# Mutations in a minibinder against a DUF1775 domain protein

The target is a DUF1775 domain-containing protein from Caulobacteraceae, and the sequence used here may represent a single domain of it.

Target sequence: MNRFTAMALALVLLPVTAQAHVTVSPSESTPGKTETYTFNVPTEGKSPTTTVELEVPPEMTIVSVNGPETAYTLTKSADRIVGVTWRVNIPPGGRQQLVVVARNPTEPSFGVQWKVHQRFADGTSADWIDPPPARPAPRTRVLPK

The site comprises a loop running from Glu107 to Gly111, the strand residues Gln113, Arg139 and Arg141, and the further loop residues Glu28, Glu59, Leu143 and Pro144. The binder has 75 residues and meets this surface with helices 3 and 4.

Starting binder: MSELLAFLSADASPRTRRYFYRLLRALRRMQRRGESYRSIMDFFFAQYAKTDDPDEKDVVEAIAWEVEEEARRAQ

Backbone model:
């Protein structure tokens, strides 16, 4: 993903679940399309993930959230879904897919940011919100046809 | 400017470095001419579509991303 990251030290480190980022798929879509977006959320540390909070990009319109309504809550502003918060239990070394259906903006972009806040059972957090030094936000390129 | 240079790793090939600086100079020229945000972004969308080289695509994306981020911050 980030090809400008230095890699020399990684060869010395222990083979942990290191570098497993929160990602979104697809990473590329087209303007105006209603797309199914899957967030892959890994638990890299020793504490389970208990909460995943998505800040909905202003460019995107959430149509629906997959899964039982008891598993998530919606945050709304003026009838627009601006946030989705999932209650999860992702054990260390595990991962979970969280799915939304959203309509893409009509304006193209090299990176619509899906900012994600990950909270662990031990009270710590990982914030996938850009810019550095924060962890990279999952991004979708919305490219002209 | 210095933030854009942070995207260029020390391991980038000389060809990739030349491409990066060429696009950066093009961006600065467009900015000096007062070209609109949309015109600048259309240039980068065209550069992205024109190349099949994954390193060049990464360069286009990195520079264009900074343009988008600066526009978002200026709101």
């Amino acid at each position: 993903m980030n090809r400008f990251t230095a890699m020399a030290l990684a060869l010395v480190l222990l083979p942990v679940t290191a570098q497993a980022h929160v990602t979104v798929s697809p990473s590329e879509s087209t303007p105006g399309k209603t797309e199914t977006y899957t967030f892959n959320v890994p638990t890299e540390g020793k504490s389970p993930t208990t909460t995943v909070e998505l800040e909905v990009p202003p460019e995107m319109t959430i149509v629906s959230v997959n899964g039982p309504e008891t598993a998530y809550t919606l945050t709304k502003s003026a009838d627009r879904i601006v946030g989705v918060t999932w209650r999860v239990n992702i054990p260390p070394g595990g991962r979970q897919q969280l799915v939304v259906v959203a309509r893409n903006p009509t304006e193209p972009s090299f990176g619509v940011q899906w900012k994600v806040h990950q909270r662990f059972a031990d009270g710590t957090s990982a914030d996938w919100i850009d810019p550095p030094p924060a962890r990279p936000a999952p991004r979708t390129r919305v490219l002209p046809k | 400017m210095s933030e854009l240079l942070a995207f260029l790793s020390a391991d980038a090939s000389p060809r990739t470095r030349r491409y990066f600086y060429r696009l950066l100079r093009a961006l600065r020229r467009m900015q000096r001419r007062g070209e609109s945000y949309r015109s600048i972004m259309d240039f980068f969308f065209a550069q992205y579509a024109k190349t099949d080289d994954p390193d060049e695509k990464d360069v286009v994306e990195a520079i264009a991303w900074e343009v988008e981020e600066e526009a978002r911050r200026a709101q």

None of these binders has been made or assayed, so all structures and binding effects are predictions. Every mutation is in the binder, and each mutant is built on and compared with the incumbent, the best design up to that point.

## Helix 4 and the target loops

Tryptophan 65 to phenylalanine makes the modelled interaction stronger, and the mutant becomes the incumbent. Both rings rest against the target's Gly111, Gln113 and Arg139, although the binder sits differently after the mutation. Since the partners are unchanged, the inference is that a smaller, wholly nonpolar ring fits this patch more comfortably.

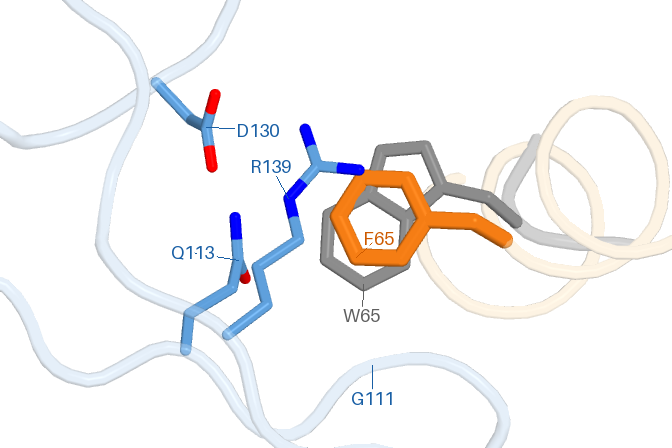
Tryptophan 65 to phenylalanine near target Gly111, Gln113 and Arg139, with the old side chain in gray, the new one in orange and target residues in blue. Here and below, any dashes link polar atoms that lie close in one sampled model; the description keeps to bonds found in a majority of the models.

With arginine 72 to tryptophan, predicted binding is much weaker. Arg72 forms a salt bridge with the target's Glu59, whereas the indole merely lies against Pro58 and Glu59. Bulk is probably a poor substitute for a positive charge beside this carboxylate, and Arg72 stays.

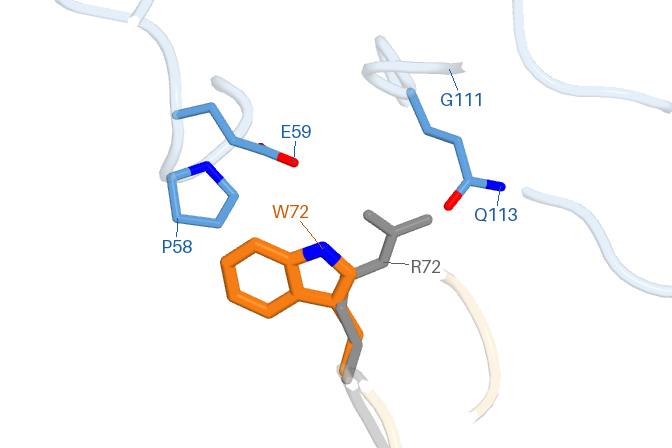
Arginine 72 to tryptophan, with target Pro58, Glu59, Gly111 and Gln113.

The mutant with glutamate 68 to threonine scores below the incumbent. Glu68 lies along the target's Ser109 and Phe110, hydrogen bonding to Ser109 and to the backbone of Phe110 and Gly111. Threonine, apparently too short, keeps no lasting contact. The binder moves, its Glu69 loses a hydrogen bond to target Gln113, and a new salt bridge from its Glu3 to target Arg139 does not compensate.

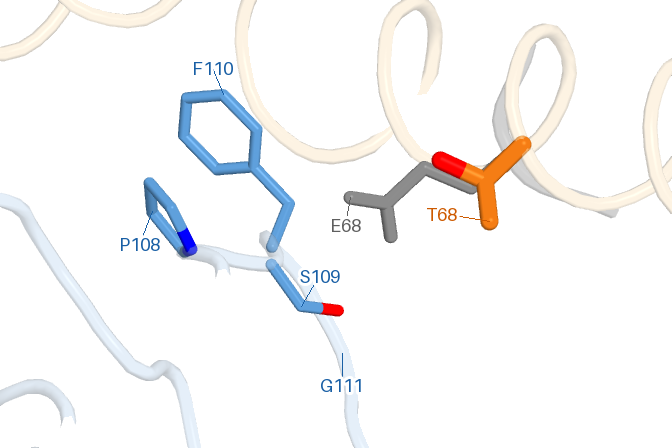
Glutamate 68 to threonine beside the target loop from Pro108 to Gly111.

## Helix 1

Leucine 4 to phenylalanine leaves predicted binding essentially unchanged, and Leu4 is retained. Neither side chain holds a contact with the target. In the altered pose, binder Glu61 pairs with target Arg139 and binder Arg72 hydrogen bonds to the backbone of target Gly111, with no evident net benefit.

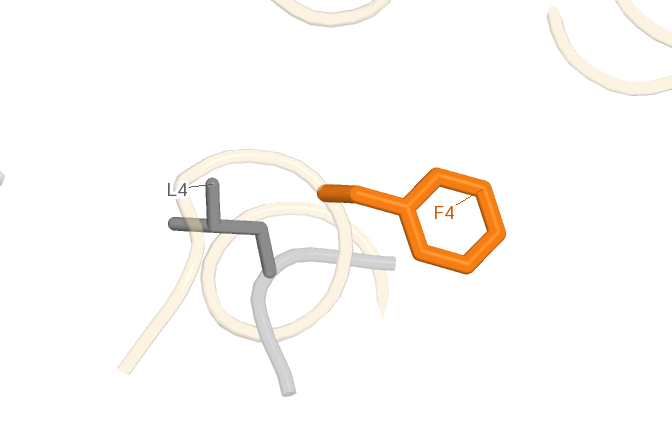
Leucine 4 to phenylalanine, with the old binder superposed on the new pose and no target residue close enough to draw.

## Helix 4 and the target strands

Phenylalanine 65 to tyrosine weakens the modelled interaction, so phenylalanine remains. The ring still covers the target's Gly111, Gln113 and Arg139, and the hydroxyl adds a hydrogen bond to Gln113. On helix 3, however, Phe45 parts from target Pro144 and Tyr48 loses its hydrogen bond to target Arg141. Taken with tryptophan, this suggests that extra size or polarity on the ring is unhelpful here, even when it supplies a hydrogen bond.

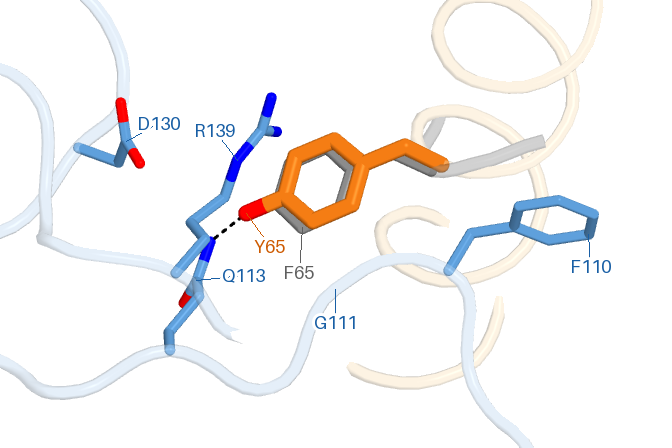
Phenylalanine 65 to tyrosine, with target Phe110, Gly111, Gln113 and Arg139.

Predicted binding is weaker for glutamate 61 to tyrosine, which is not adopted. Either side chain lies against the target's Phe110 and Arg141, but only glutamate forms a salt bridge with Arg141. Losing that charge pair is the likely cost, and a hydrogen bond gained between binder Arg72 and the backbone of target Gly111 does not offset it.

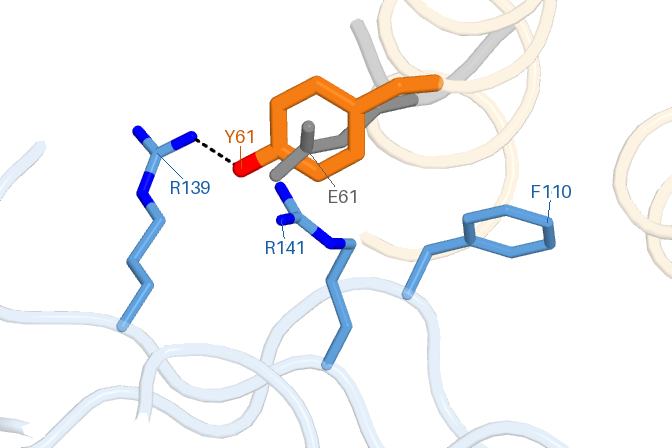
Glutamate 61 to tyrosine, with target Phe110, Arg139 and Arg141.

## Helix 1 and the target prolines

The mutant with glutamate 3 to glutamine scores level with the incumbent, and Glu3 stays. Glutamate only grazes the target's Pro132, while glutamine settles against it as the binder repositions. This peripheral contact seems to contribute little.

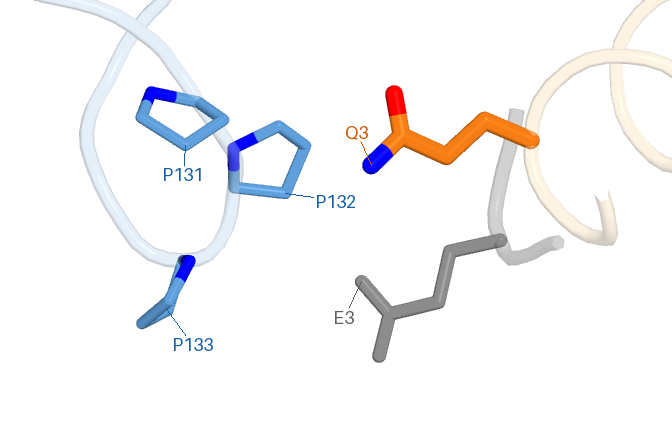
Glutamate 3 to glutamine, with target Pro131, Pro132 and Pro133.

## Helix 4 around Phe110

Glutamate 68 to aspartate makes the modelled interaction far weaker and is discarded. Aspartate keeps the charge but only brushes the target's Ser109 and Gly111, and the hydrogen bonds to the loop disappear. Binder Glu3 again pairs with target Arg139. Being one methylene shorter, aspartate presumably cannot place its carboxylate where the loop can bond to it.

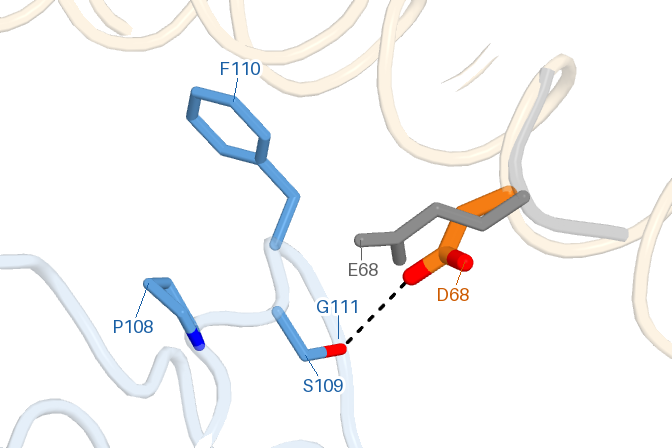
Glutamate 68 to aspartate, with target Pro108, Ser109, Phe110 and Gly111.

For alanine 64 to glycine, predicted binding is stronger, and this mutant takes over as incumbent. The alanine methyl presses on the target's Phe110, which glycine scarcely reaches. The binder resettles, and its Phe65 now meets Phe110. Meanwhile binder Phe45 leaves target Pro144, and binder Tyr48 and Glu68 lose their hydrogen bonds to target Arg141 and the Gly111 backbone, respectively. Glycine usually destabilizes a helix, but removing the methyl may make room around Phe110; the contacts alone do not settle the reason.

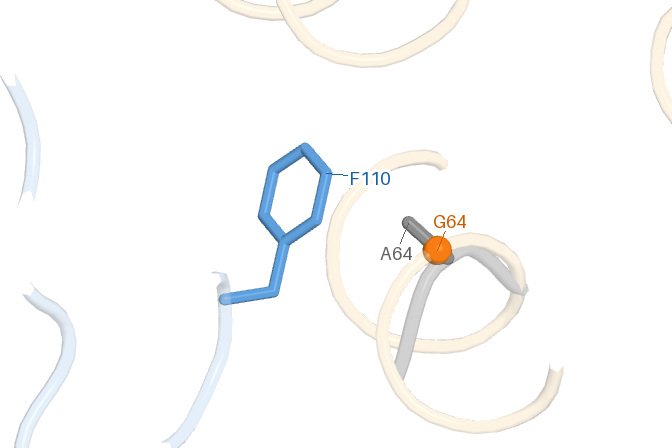
Alanine 64 to glycine beside target Phe110, with the old binder superposed on the new pose.

## The Gln113 edge and a binder loop

Glutamate 69 to lysine has no clear effect on predicted binding and is not carried forward. Glu69 hydrogen bonds to the target's Gln113, while lysine finds no stable partner. The pose changes, and binder Arg72 also loses a hydrogen bond to Gln113. In exchange, binder Phe45 returns to target Pro144, and binder Tyr48 lies against target Arg141 and hydrogen bonds to it. These gains and losses may roughly cancel.

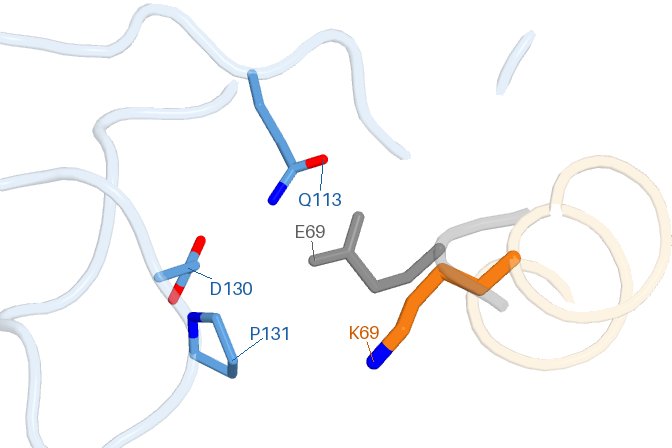
Glutamate 69 to lysine, with target Gln113, Asp130 and Pro131.

Leucine 8 to isoleucine scores about the same as the incumbent, which is kept. The position lies in a binder loop, and neither isomer makes a persistent contact with the target.

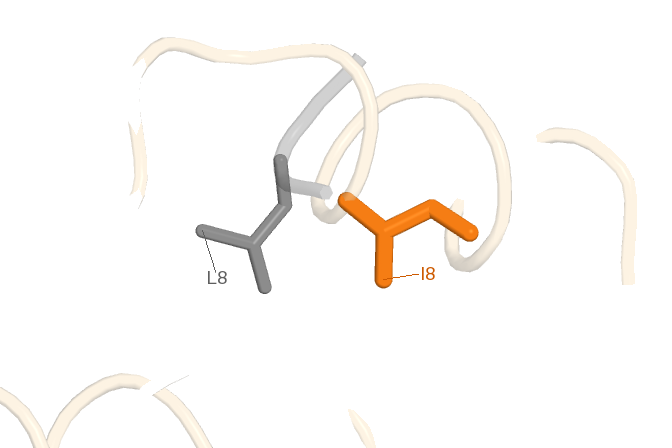
Leucine 8 to isoleucine, with the old binder superposed on the new pose and no target residue within drawing range.

The modelled interaction gets stronger with glutamate 69 to glutamine, giving a new incumbent. The hydrogen bond to the target's Gln113 fades to a glancing contact, while binder Phe45 regains target Pro144 and binder Tyr48 leans on and hydrogen bonds to target Arg141. Lysine produces the same helix 3 contacts without a net gain, so they cannot be the whole explanation. A neutral side chain may suit this edge better than either charge.

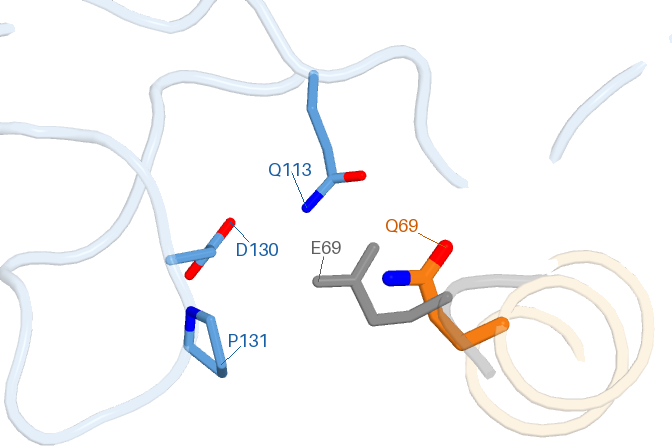
Glutamate 69 to glutamine, with target Gln113, Asp130 and Pro131.

## Charged positions on helices 3 and 4

Glutamate 61 to tyrosine, now in the background of Gly64 and Gln69, scores below the incumbent. Tyrosine remains against the target's Phe110 and Arg141 and hydrogen bonds to Arg139, but the salt bridge to Arg141 is gone. The binder shifts, separating its Phe45 from target Pro144 and its Tyr48 from target Arg141. A loss in both backgrounds supports a preference for negative charge here, and Glu61 is kept.

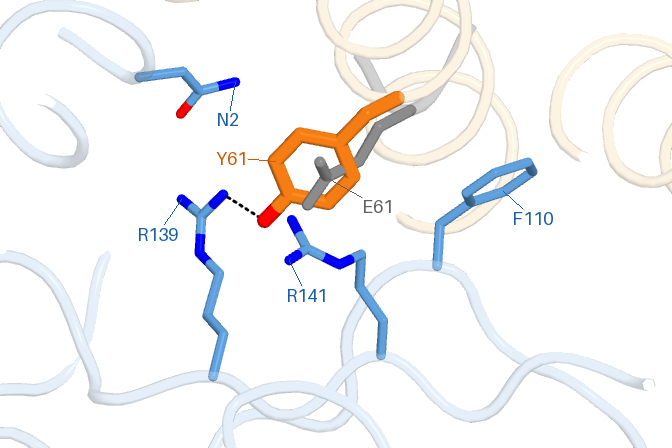
Glutamate 61 to tyrosine, with target Asn2, Phe110, Arg139 and Arg141.

Glutamate 68 to valine leaves predicted binding far weaker and is set aside. Valine only skims the target's Ser109, Phe110 and Gly111, and its side chain cannot replace glutamate's hydrogen bonds to Ser109 and the Phe110 backbone. Binder Phe65 also loses contact with Phe110. Together with threonine and aspartate, this points to a need for both reach and a hydrogen-bonding tip.

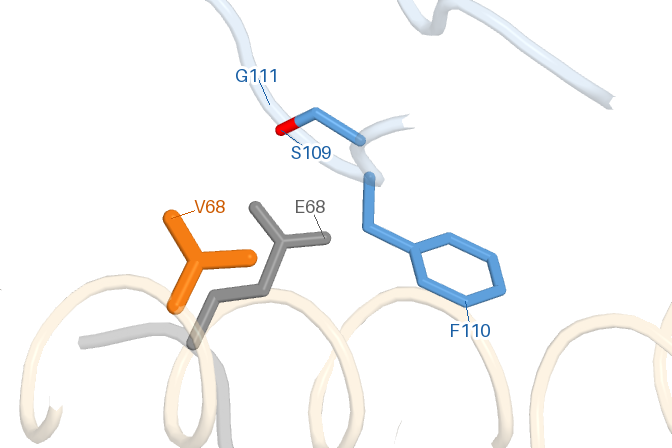
Glutamate 68 to valine, with target Ser109, Phe110 and Gly111.

With arginine 38 to valine, the modelled interaction is little changed, and the incumbent stands. The salt bridge from Arg38 to the target's Glu107 vanishes, and valine forms nothing durable in its place. This charge pair appears dispensable, perhaps because water competes well for it.

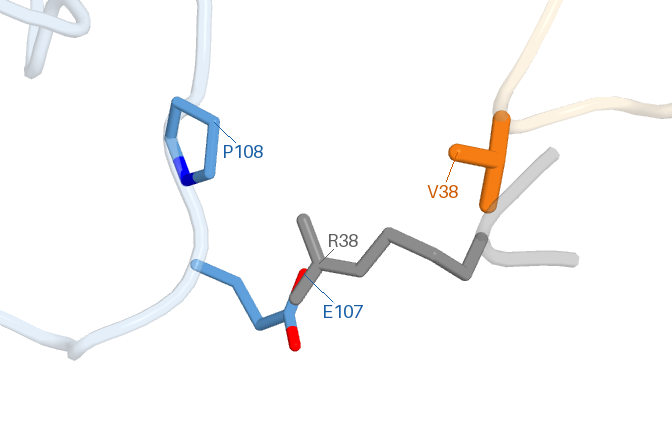
Arginine 38 to valine, with target Glu107 and Pro108.

Arginine 72 to lysine scores on a par with the incumbent, so arginine remains. Lysine preserves the salt bridge to the target's Glu59. Given the result with tryptophan, positive charge seems to matter more than which basic residue provides it.

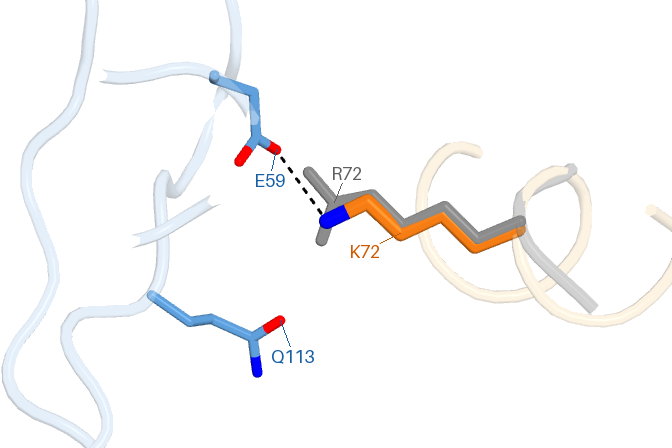
Arginine 72 to lysine near target Glu59 and Gln113, with the old binder superposed on the new pose.

## The assembled interface

The best design combines tryptophan 65 to phenylalanine, alanine 64 to glycine and glutamate 69 to glutamine. Its predicted binding is far stronger than that of the starting binder, and its interface is modelled with confidence.

Final binder: MSELLAFLSADASPRTRRYFYRLLRALRRMQRRGESYRSIMDFFFAQYAKTDDPDEKDVVEAIGFEVEQEARRAQ

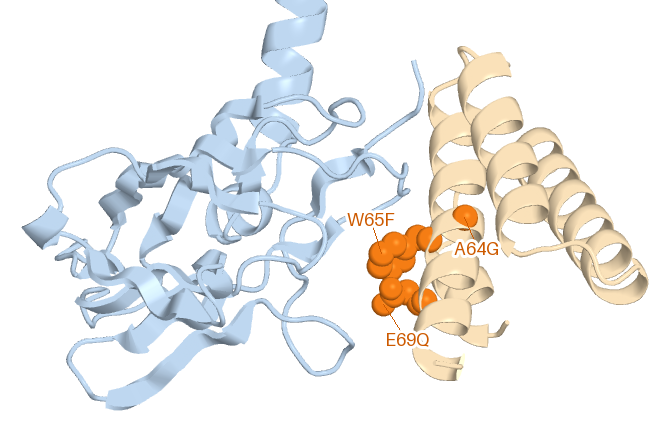
The final complex, with the target in pale blue, the binder in pale orange and the side chains that differ from the start as orange spheres.

The modelled interface centres on the target's Phe110, surrounded by binder Met41, Phe44, Phe45, Tyr48, Val60 and Phe65. Phe45 also reaches target Pro108, Ser109, Leu143 and Pro144, and Tyr48 hydrogen bonds to target Glu28 and Arg141. Apart from position 65, this largely nonpolar cluster is not mutated, so its importance is inferred from the structure.

Around it, the predictions favor glutamate at binder position 68 to bond with the target's Ser109 and Phe110 backbone, glutamate at 61 opposite target Arg141, and arginine or lysine at 72 opposite target Glu59. They prefer a plain phenyl ring at 65, glycine over alanine at 64, and neutral glutamine at 69. Positions 3, 4, 8 and 38 tolerate the mutations tried. The predictions argue against shorter side chains at 68, aromatic rings in place of the charges at 61 and 72, and larger or more polar rings at 65.